# A nanobody against the helical face of profilin

Profilin, a small actin-binding protein of amniotes and other organisms, offers a chemically mixed surface at this site. Two helices and their neighbouring loops set leucine, methionine and tyrosine among lysines, acidic residues and an asparagine. A binder has to cover the nonpolar parts without stripping water from polar groups that it cannot pair.

Target sequence: MAGWNAYIDNLMADGTCQDAAIVGYKDSPSVWAAVPGKTFVKSRPAEVAVLVGKDRSSFFVNGLTLGGQKCSVIRDSLLLDGEYTMDLRTKSTGGAPTFNLTVTMTAKTLVLLMGKEGVHGGLINKKCYEMASHLRRSQY

Starting nanobody: QLQLVESGGGLVQAGGSLRLSCTASGSASSAGWFRQGPGKEREFVAYIFFTDGSTYYADSVKGRFTISRDNAKNTLYLQMNSLKSEDTAVYYCAAIDLANLIKYVWGKGTRVTVSS

This is the structural model for those sequences.
Amino acid sequence: MAGWNAYIDNLMADGTCQDAAIVGYKDSPSVWAAVPGKTFVKSRPAEVAVLVGKDRSSFFVNGLTLGGQKCSVIRDSLLLDGEYTMDLRTKSTGGAPTFNLTVTMTAKTLVLLMGKEGVHGGLINKKCYEMASHLRRSQY
Amino acid sequence: QLQLVESGGGLVQAGGSLRLSCTASGSASSAGWFRQGPGKEREFVAYIFFTDGSTYYADSVKGRFTISRDNAKNTLYLQMNSLKSEDTAVYYCAAIDLANLIKYVWGKGTRVTVSS
Repeated sequence: MAGWNAYIDNLMADGTCQDAAIVGYKDSPSVWAAVPGKTFVKSRPAEVAVLVGKDRSSFFVNGLTLGGQKCSVIRDSLLLDGEYTMDLRTKSTGGAPTFNLTVTMTAKTLVLLMGKEGVHGGLINKKCYEMASHLRRSQY
Repeated sequence: QLQLVESGGGLVQAGGSLRLSCTASGSASSAGWFRQGPGKEREFVAYIFFTDGSTYYADSVKGRFTISRDNAKNTLYLQMNSLKSEDTAVYYCAAIDLANLIKYVWGKGTRVTVSS
């Protein structure tokens, strides 16, 4: 747990992101590390199951939640070899800002990253992808 | 160890141009420019990924600033055009090499002052 916080710190260090988490998705899903007091730390096993589940179409129609935050799915390559990314955007009501986020999958974890207001989804995708690539090279 | 040294800051009149440089003494996988104005938090300005050369900008500088890299000189640049008083800040470069678990490294900063 303590060692996993270093990865959260690296993802958050440049100030482009507002939330990050590393989540185990096998057997009994659980949050391994996350920004405290934010959204991803509240992620539930059922929400994780939707992300890694076999049904890759229903969430384009219905959306999904992460830590209770409703999200639209923009692009899904989470289970695609060589990609392992899924791009989403938060849903808002009343004109509140929306944020881009990416989920990436490694052998043992999901890496979740949410950008600050106005931060381009492509930047979030590449940051999340690079962290996941590192973890995969380290056998996670 | 990765070290970063910024240069090129100074005093410039509004509407003018300035080019910042950041020389690295090590390897990185991506890098960016950030700035901190008086009484404000440090904010993102521009970012570049070395793997494919893709670039990203804050909305406030898009179309006016250009980030680039010279691989041979191991140097990151920020070309700042059409400068405004709100661009006054200390500019920092920052870089990371995730492949080697090198923490984000920050330069000491270079001051840019835009006068009216």

All structures and changes in binding described here come from calculation, and none from experiment. Residues are numbered sequentially along each chain, without an antibody numbering scheme.

In the starting model, the binder's Phe44, Tyr47, Phe49 and Tyr56 gather around profilin's Leu123, and its Asp52 forms a salt bridge with profilin's Lys126. The binder's Phe34, Tyr104 and Trp106 meet the target's Asp14. Each design is made from the best one so far, the incumbent, and judged against it.

## The N-terminal helix and its loop

The first design puts glutamine in place of the binder's Ile96 and leucine in place of Ile102, and it is predicted to bind far more tightly. Isoleucine merely rests against profilin's Asn10, whereas glutamine hydrogen-bonds to it, a natural pairing for an amide. Leu102 reaches the target's Ala6, where the old side chain had no lasting contact. Either substitution could supply the gain, and both are carried forward in the new incumbent.

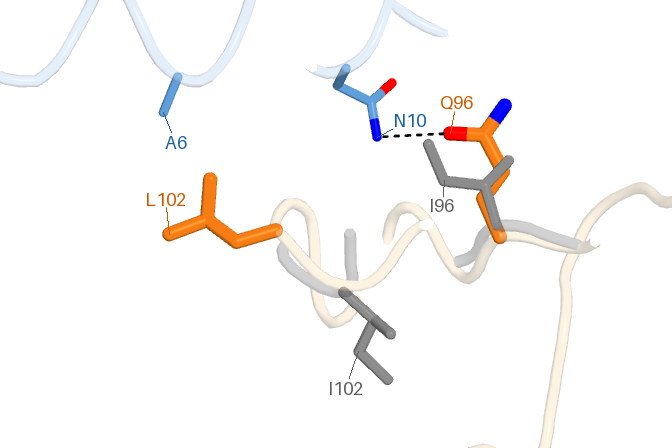
Glutamine in place of Ile96 and leucine in place of Ile102 near profilin's Ala6 and Asn10, with old side chains gray, new ones orange and target residues blue. These views use one predicted model apiece and draw its polar contacts as dashes; the text follows the consensus of the predictions, so the two can differ.

With leucine in place of the binder's Phe49 and tryptophan in place of Tyr104, predicted affinity is much lower. Phe49 had spanned profilin's Leu123, Lys126, Lys127 and Glu130, while Tyr104 lay against the target's Ala13 and Asp14 and hydrogen-bonded to the latter. The variant cannot be placed reliably, so the missing ring at 49 and the missing hydroxyl at 104 are only suspects.

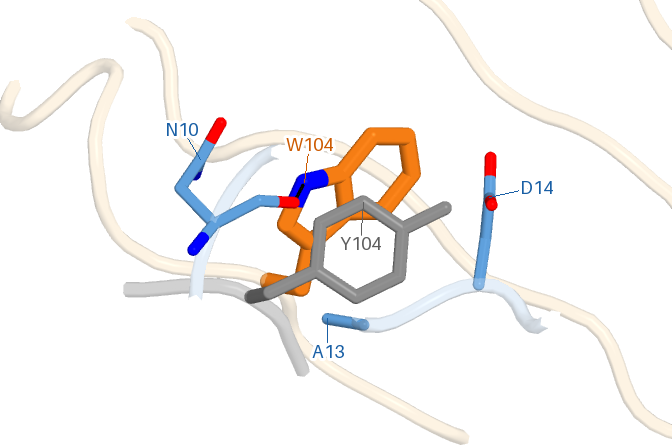
Tryptophan in place of Tyr104, beside profilin's Asn10, Ala13 and Asp14.

## Along the C-terminal helix

Arginine in place of the binder's Phe49, together with glutamate in place of Asp52, sends computed binding sharply down. No dependable structure emerges. Arginine would bring positive charge close to profilin's Lys126 and Lys127, and glutamate would lengthen the acidic partner of the salt bridge, so either could be responsible.

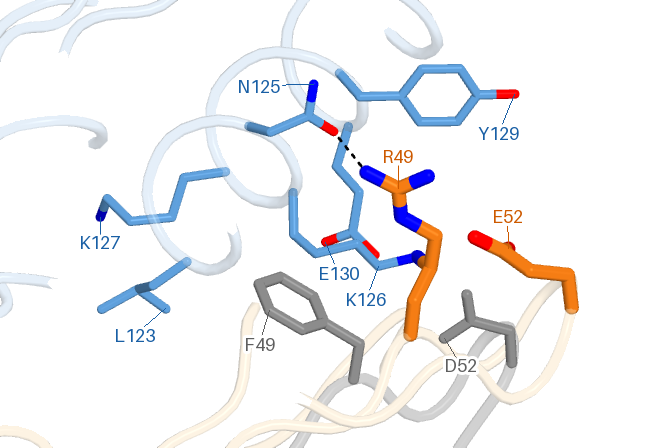
Arginine in place of Phe49 and glutamate in place of Asp52, with profilin's Leu123, Lys126, Lys127 and Glu130.

A design with arginine in place of the binder's Ser29 is predicted to bind far more weakly. Serine had no persistent contact, and arginine gains a salt bridge to profilin's Glu130, but it also approaches the like charge of the target's Arg137. Although the binder's Leu102 picks up profilin's Asn10, its Thr51 loses a hydrogen bond to Glu130 and its Phe49 leaves Lys127. The new ion pair probably costs more in repulsion and displaced contacts than it returns.

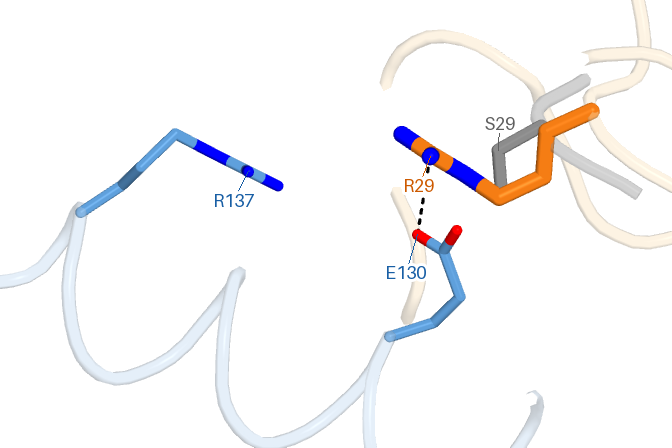
Arginine in place of Ser29, near profilin's Glu130 and Arg137.

## The Leu123 and Met131 patches

Predicted affinity is much lower with isoleucine in place of the binder's Tyr56 and asparagine in place of Leu98. In the incumbent, Tyr56 covers profilin's Gly122, Leu123 and Lys126. Leu98 lies on the target's Glu130, Met131 and His134, with a backbone hydrogen bond to the histidine. The new binding geometry is uncertain, and this design alone cannot apportion the loss.

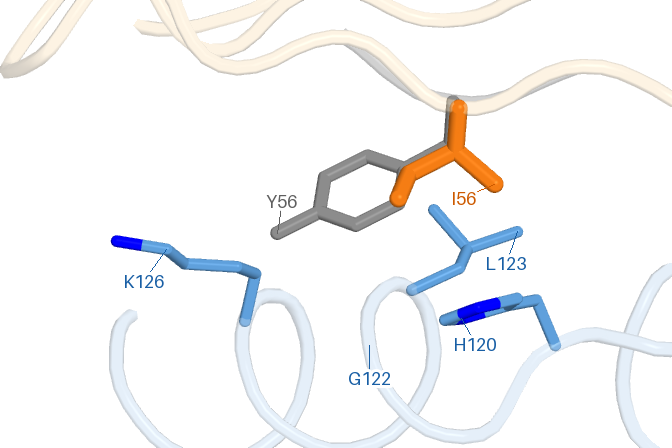
Isoleucine in place of Tyr56, with profilin's His120, Gly122, Leu123 and Lys126.

Methionine in place of the binder's Tyr56, on its own, takes computed binding a long way down. The contacts with profilin's Gly122, Leu123 and Lys126 give way to an ill-defined complex. Glycine leaves the helix backbone exposed, and a flat ring plausibly covers such a surface better than a flexible chain does.

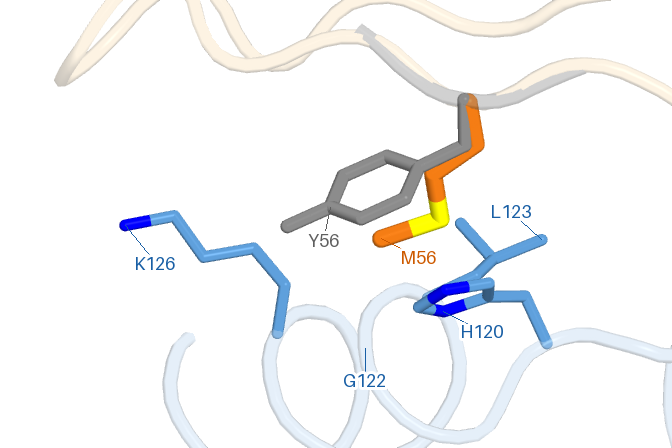
Methionine in place of Tyr56, overlaid on the incumbent's pose by profilin's His120, Gly122, Leu123 and Lys126.

When the binder has leucine in place of Asp52 and arginine in place of Tyr56, it is predicted to bind much more weakly. The substitutions remove the acid that pairs with profilin's Lys126 and replace the ring beside that lysine with a cation. Unfavorable electrostatics is a reasonable guess, though there is no trustworthy model to check it against.

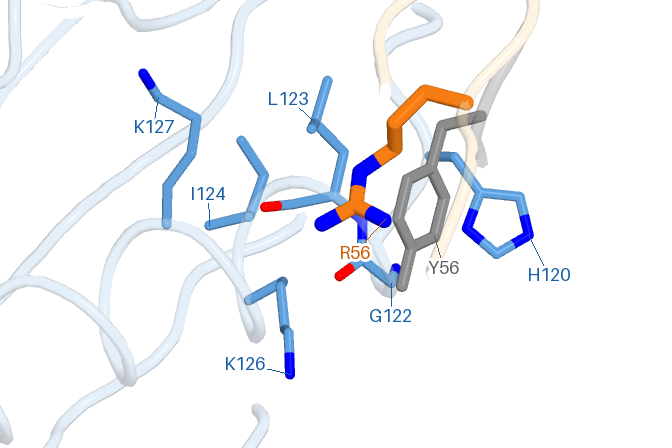
Arginine in place of Tyr56, overlaid on the incumbent's pose near profilin's Gly122, Leu123, Lys126 and Lys127.

Histidine in place of the binder's Phe49, with glutamate in place of Asp52, gives far lower predicted affinity. Histidine keeps a ring, but a smaller and more polar one, probably less suited to profilin's Leu123 and the hydrocarbon stems of its lysines. The pose is again unresolved, and Glu52, shared with the Arg49 design, could account for both losses.

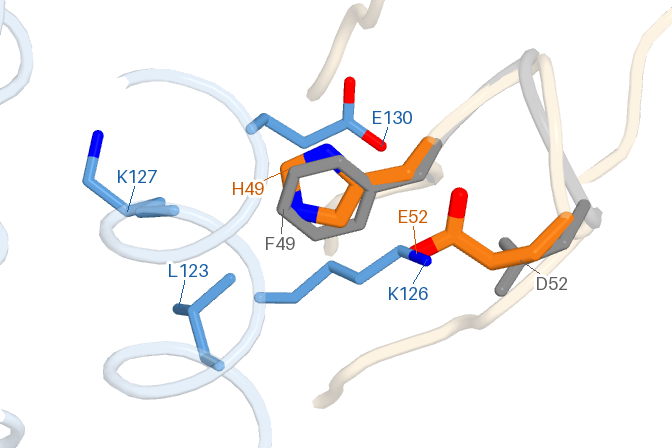
Histidine in place of Phe49 and glutamate in place of Asp52, overlaid by profilin's Leu123, Lys126, Lys127 and Glu130.

Computed binding goes steeply down with phenylalanine in place of the binder's Leu98. The ring still touches profilin's Glu130, but the packing against Met131 and His134 is gone, along with the backbone hydrogen bond. The larger, rigid side chain may be hard for the loop to accommodate against the helix.

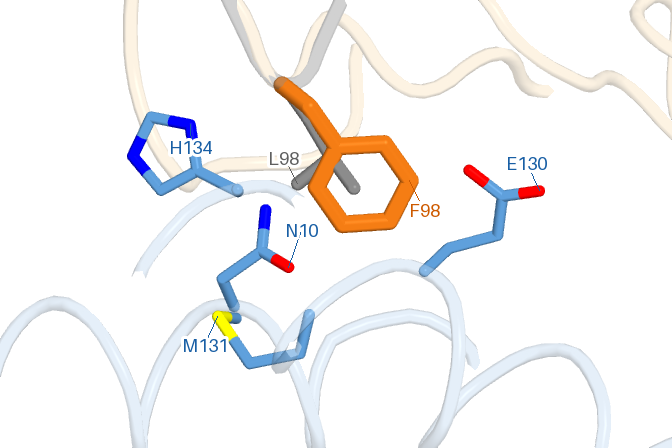
Phenylalanine in place of Leu98, among profilin's Asn10, Glu130, Met131 and His134.

Tyrosine in place of the binder's Phe49 and arginine in place of Ser54 yield a design predicted to bind far more weakly. Ser54 had only grazed profilin's Lys126, and arginine there could repel it. The added hydroxyl at 49 might also fit poorly where phenylalanine sat against the helix. Without a settled pose, both ideas remain conjecture.

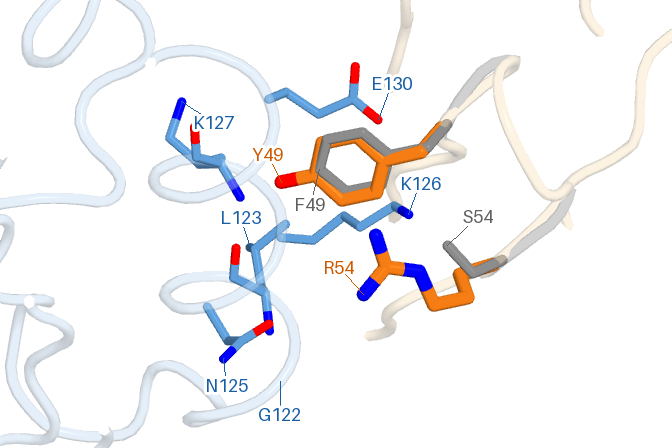
Tyrosine in place of Phe49 and arginine in place of Ser54, overlaid near profilin's Leu123, Lys126, Lys127 and Glu130.

Taken alone, asparagine in place of the binder's Leu98 leaves predicted affinity about the same, and the incumbent stays. Asparagine keeps none of leucine's contacts with profilin's Glu130, Met131 and His134, so these appear dispensable. That suggests phenylalanine suffers from its bulk more than from lost contacts. It also points to Ile56 as the main liability in the earlier design containing Asn98.

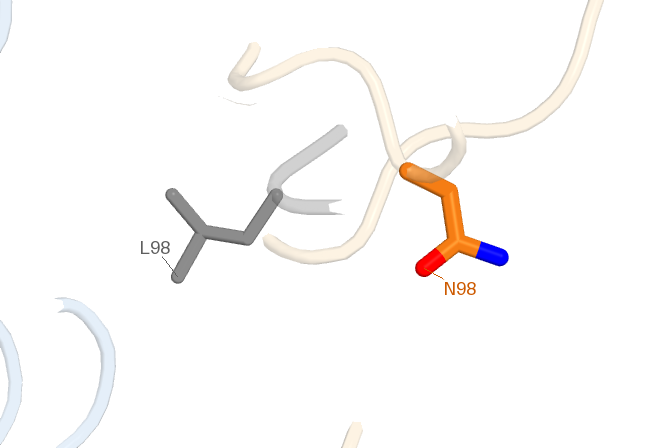
Asparagine in place of Leu98, with no profilin residue near enough to be drawn.

## Around Glu130 and between the helices

With glutamate in place of the binder's Phe49 and arginine in place of Thr51, computed binding goes far down. Both original residues touch profilin's Glu130, the threonine through a hydrogen bond. The variant finds no convincing placement, but it would put an acid next to that glutamate and exchange a compact hydrogen-bonding partner for a long, charged one.

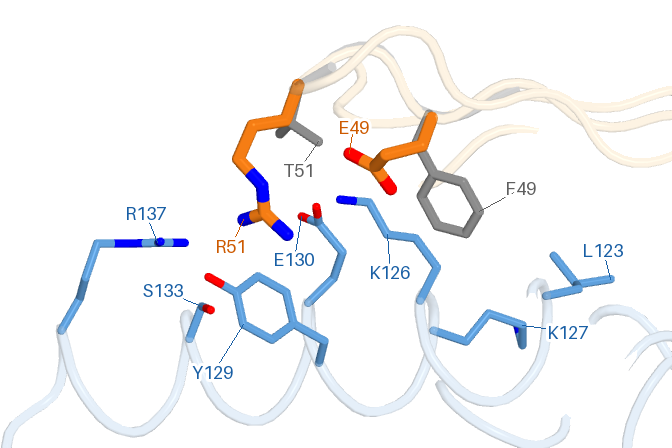
Glutamate in place of Phe49 and arginine in place of Thr51, overlaid near profilin's Lys126, Lys127, Glu130 and Arg137.

With isoleucine in place of the binder's Leu101, predicted affinity is much higher, and this design becomes the incumbent. In the preceding incumbent, leucine touches profilin's Met131 and makes a backbone hydrogen bond to Asn10. Isoleucine keeps both and adds the target's Tyr7 and His134, so it packs against both helices. Because the two side chains are isomers, the gain probably comes from shape, with branching nearer the backbone fitting this spot better.

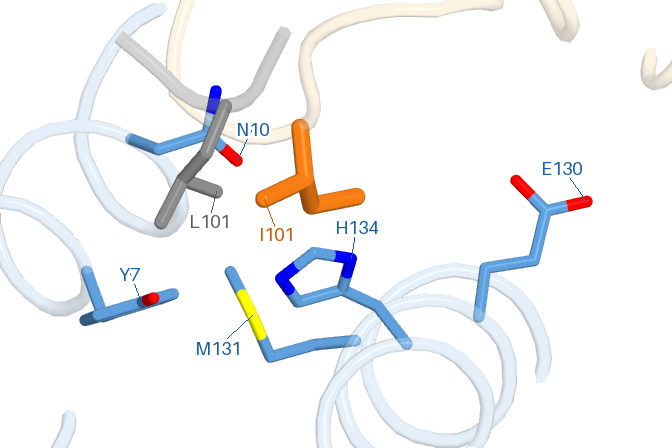
Isoleucine in place of Leu101, among profilin's Tyr7, Asn10, Met131 and His134.

Lysine in place of the binder's Ser29 produces a design predicted to bind much more weakly. Serine only brushes profilin's Glu130, while lysine lies against it and comes close to the target's Arg137. The binder's Ile101 also loses its contact with profilin's Tyr7. As with arginine here, like-charge repulsion and disturbance elsewhere seem to outweigh the added contact.

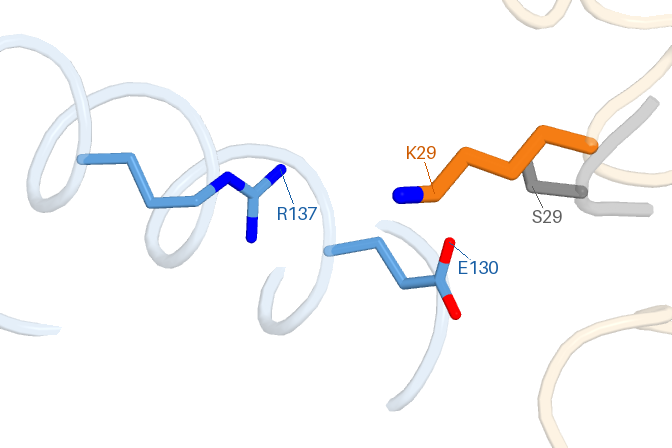
Lysine in place of Ser29, near profilin's Glu130 and Arg137.

Isoleucine in place of the binder's Thr55 and arginine in place of Gln96 bring computed binding sharply down. Neither residue at 55 holds a contact with the target. Arg96 still hydrogen-bonds to profilin's Asn10 but sits near its positively charged Lys127. The binder's Phe49 loses that lysine, its Ile101 loses profilin's Tyr7, and its Leu102 shifts from the target's Ala6 to Asn10 and Met131. Arginine is the likelier cause, although it is not tested alone.

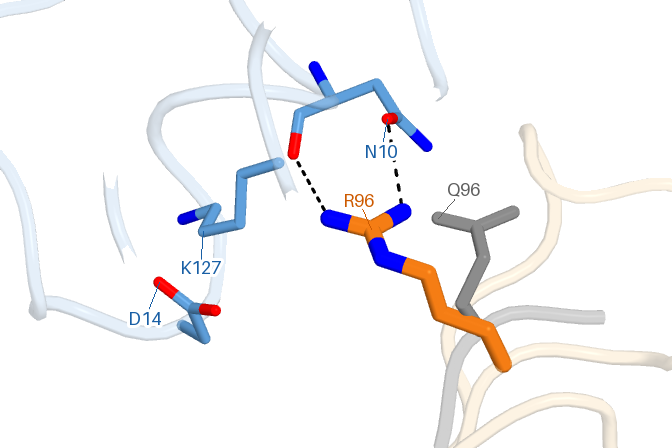
Arginine in place of Gln96, with profilin's Asn10, Asp14 and Lys127.

Predicted affinity is far lower for methionine in place of the binder's Tyr47 combined with asparagine in place of Ile101. Methionine maintains the contact with profilin's Leu123, but asparagine gives up the packing on Tyr7, Met131 and His134 and the backbone bond to Asn10. The binder's Leu102 moves from the target's Ala6 to His134, and its Tyr56 loses profilin's His120. Losing the nonpolar bridge between the helices is a plausible explanation, though Met47 may contribute.

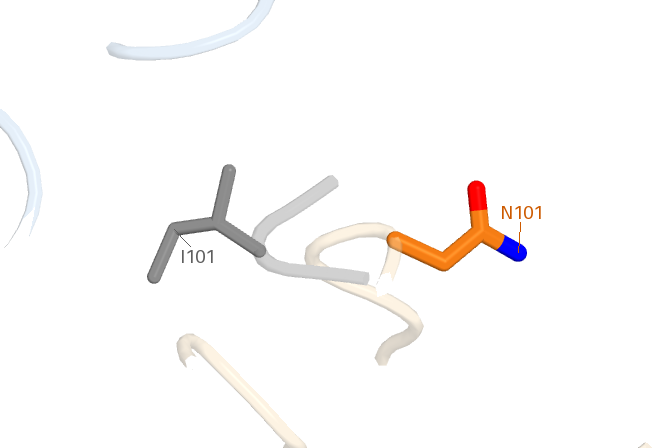
Asparagine in place of Ile101, with no target residue within drawing range.

## The rim beside Lys126

A design with aspartate in place of the binder's Ser30 and valine in place of Ser54 is predicted to bind far more weakly. In the incumbent, Ser30 skims profilin's Glu130 and Ser54 rests on its Lys126. Aspartate might repel the glutamate and valine might crowd the lysine, but the modelled complex is too uncertain to show either.

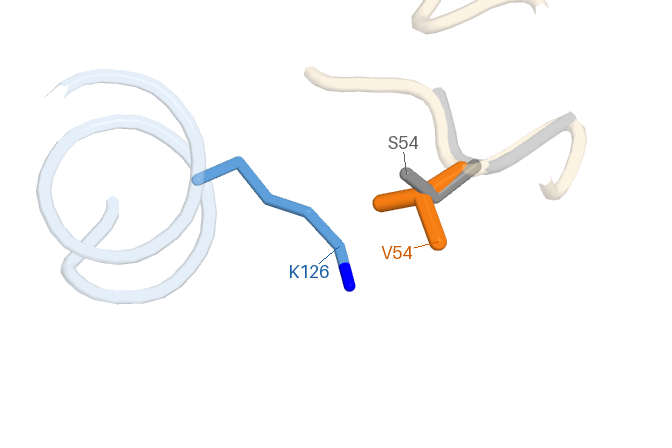
Valine in place of Ser54, overlaid on the incumbent's pose beside profilin's Lys126.

## The interface as a whole

The best design has glutamine in place of Ile96, isoleucine in place of Leu101 and leucine in place of Ile102. It is predicted to bind far more tightly than the starting nanobody, and its interface is modelled with confidence.

Final sequence: QLQLVESGGGLVQAGGSLRLSCTASGSASSAGWFRQGPGKEREFVAYIFFTDGSTYYADSVKGRFTISRDNAKNTLYLQMNSLKSEDTAVYYCAAQDLANILKYVWGKGTRVTVSS

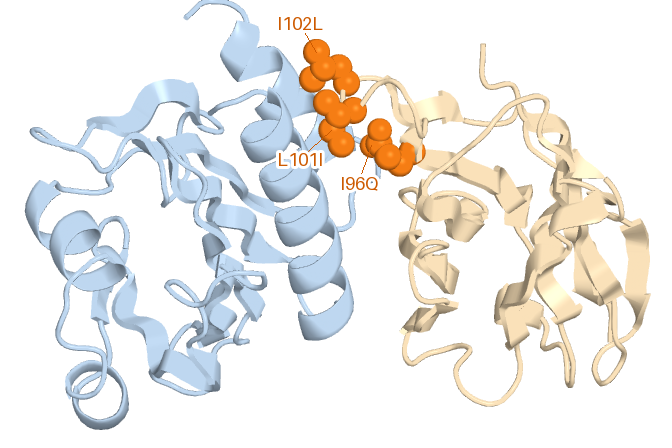
The final complex, with profilin pale blue, the nanobody pale orange and the side chains that differ from the start as orange spheres.

The predictions favor a binder with a well-shaped nonpolar side chain between profilin's helices. Isoleucine at binder position 101, against the target's Tyr7, Met131 and His134, is the one gain traced to a single substitution. A neutral amide at 96 for profilin's Asn10 and leucine at 102 for its Ala6 and Tyr7 are favored as a pair.

Around profilin's Leu123, the predictions favor keeping the binder's aromatic residues, most clearly Tyr56. They also support retaining the binder's Phe49, its Asp52 for the target's Lys126, its Thr51 for Glu130 and its Tyr104 for Asp14, though these are changed only in combination. The binder's Phe34, Phe44 and Trp106 line the target's Asp14 and Thr16 loop but remain untested.

The predictions disfavor added positive charge near profilin's Lys126, Lys127 and Arg137, even when it gains a salt bridge to Glu130. They also disfavor a bulky ring at binder position 98, where leucine and asparagine serve about equally well.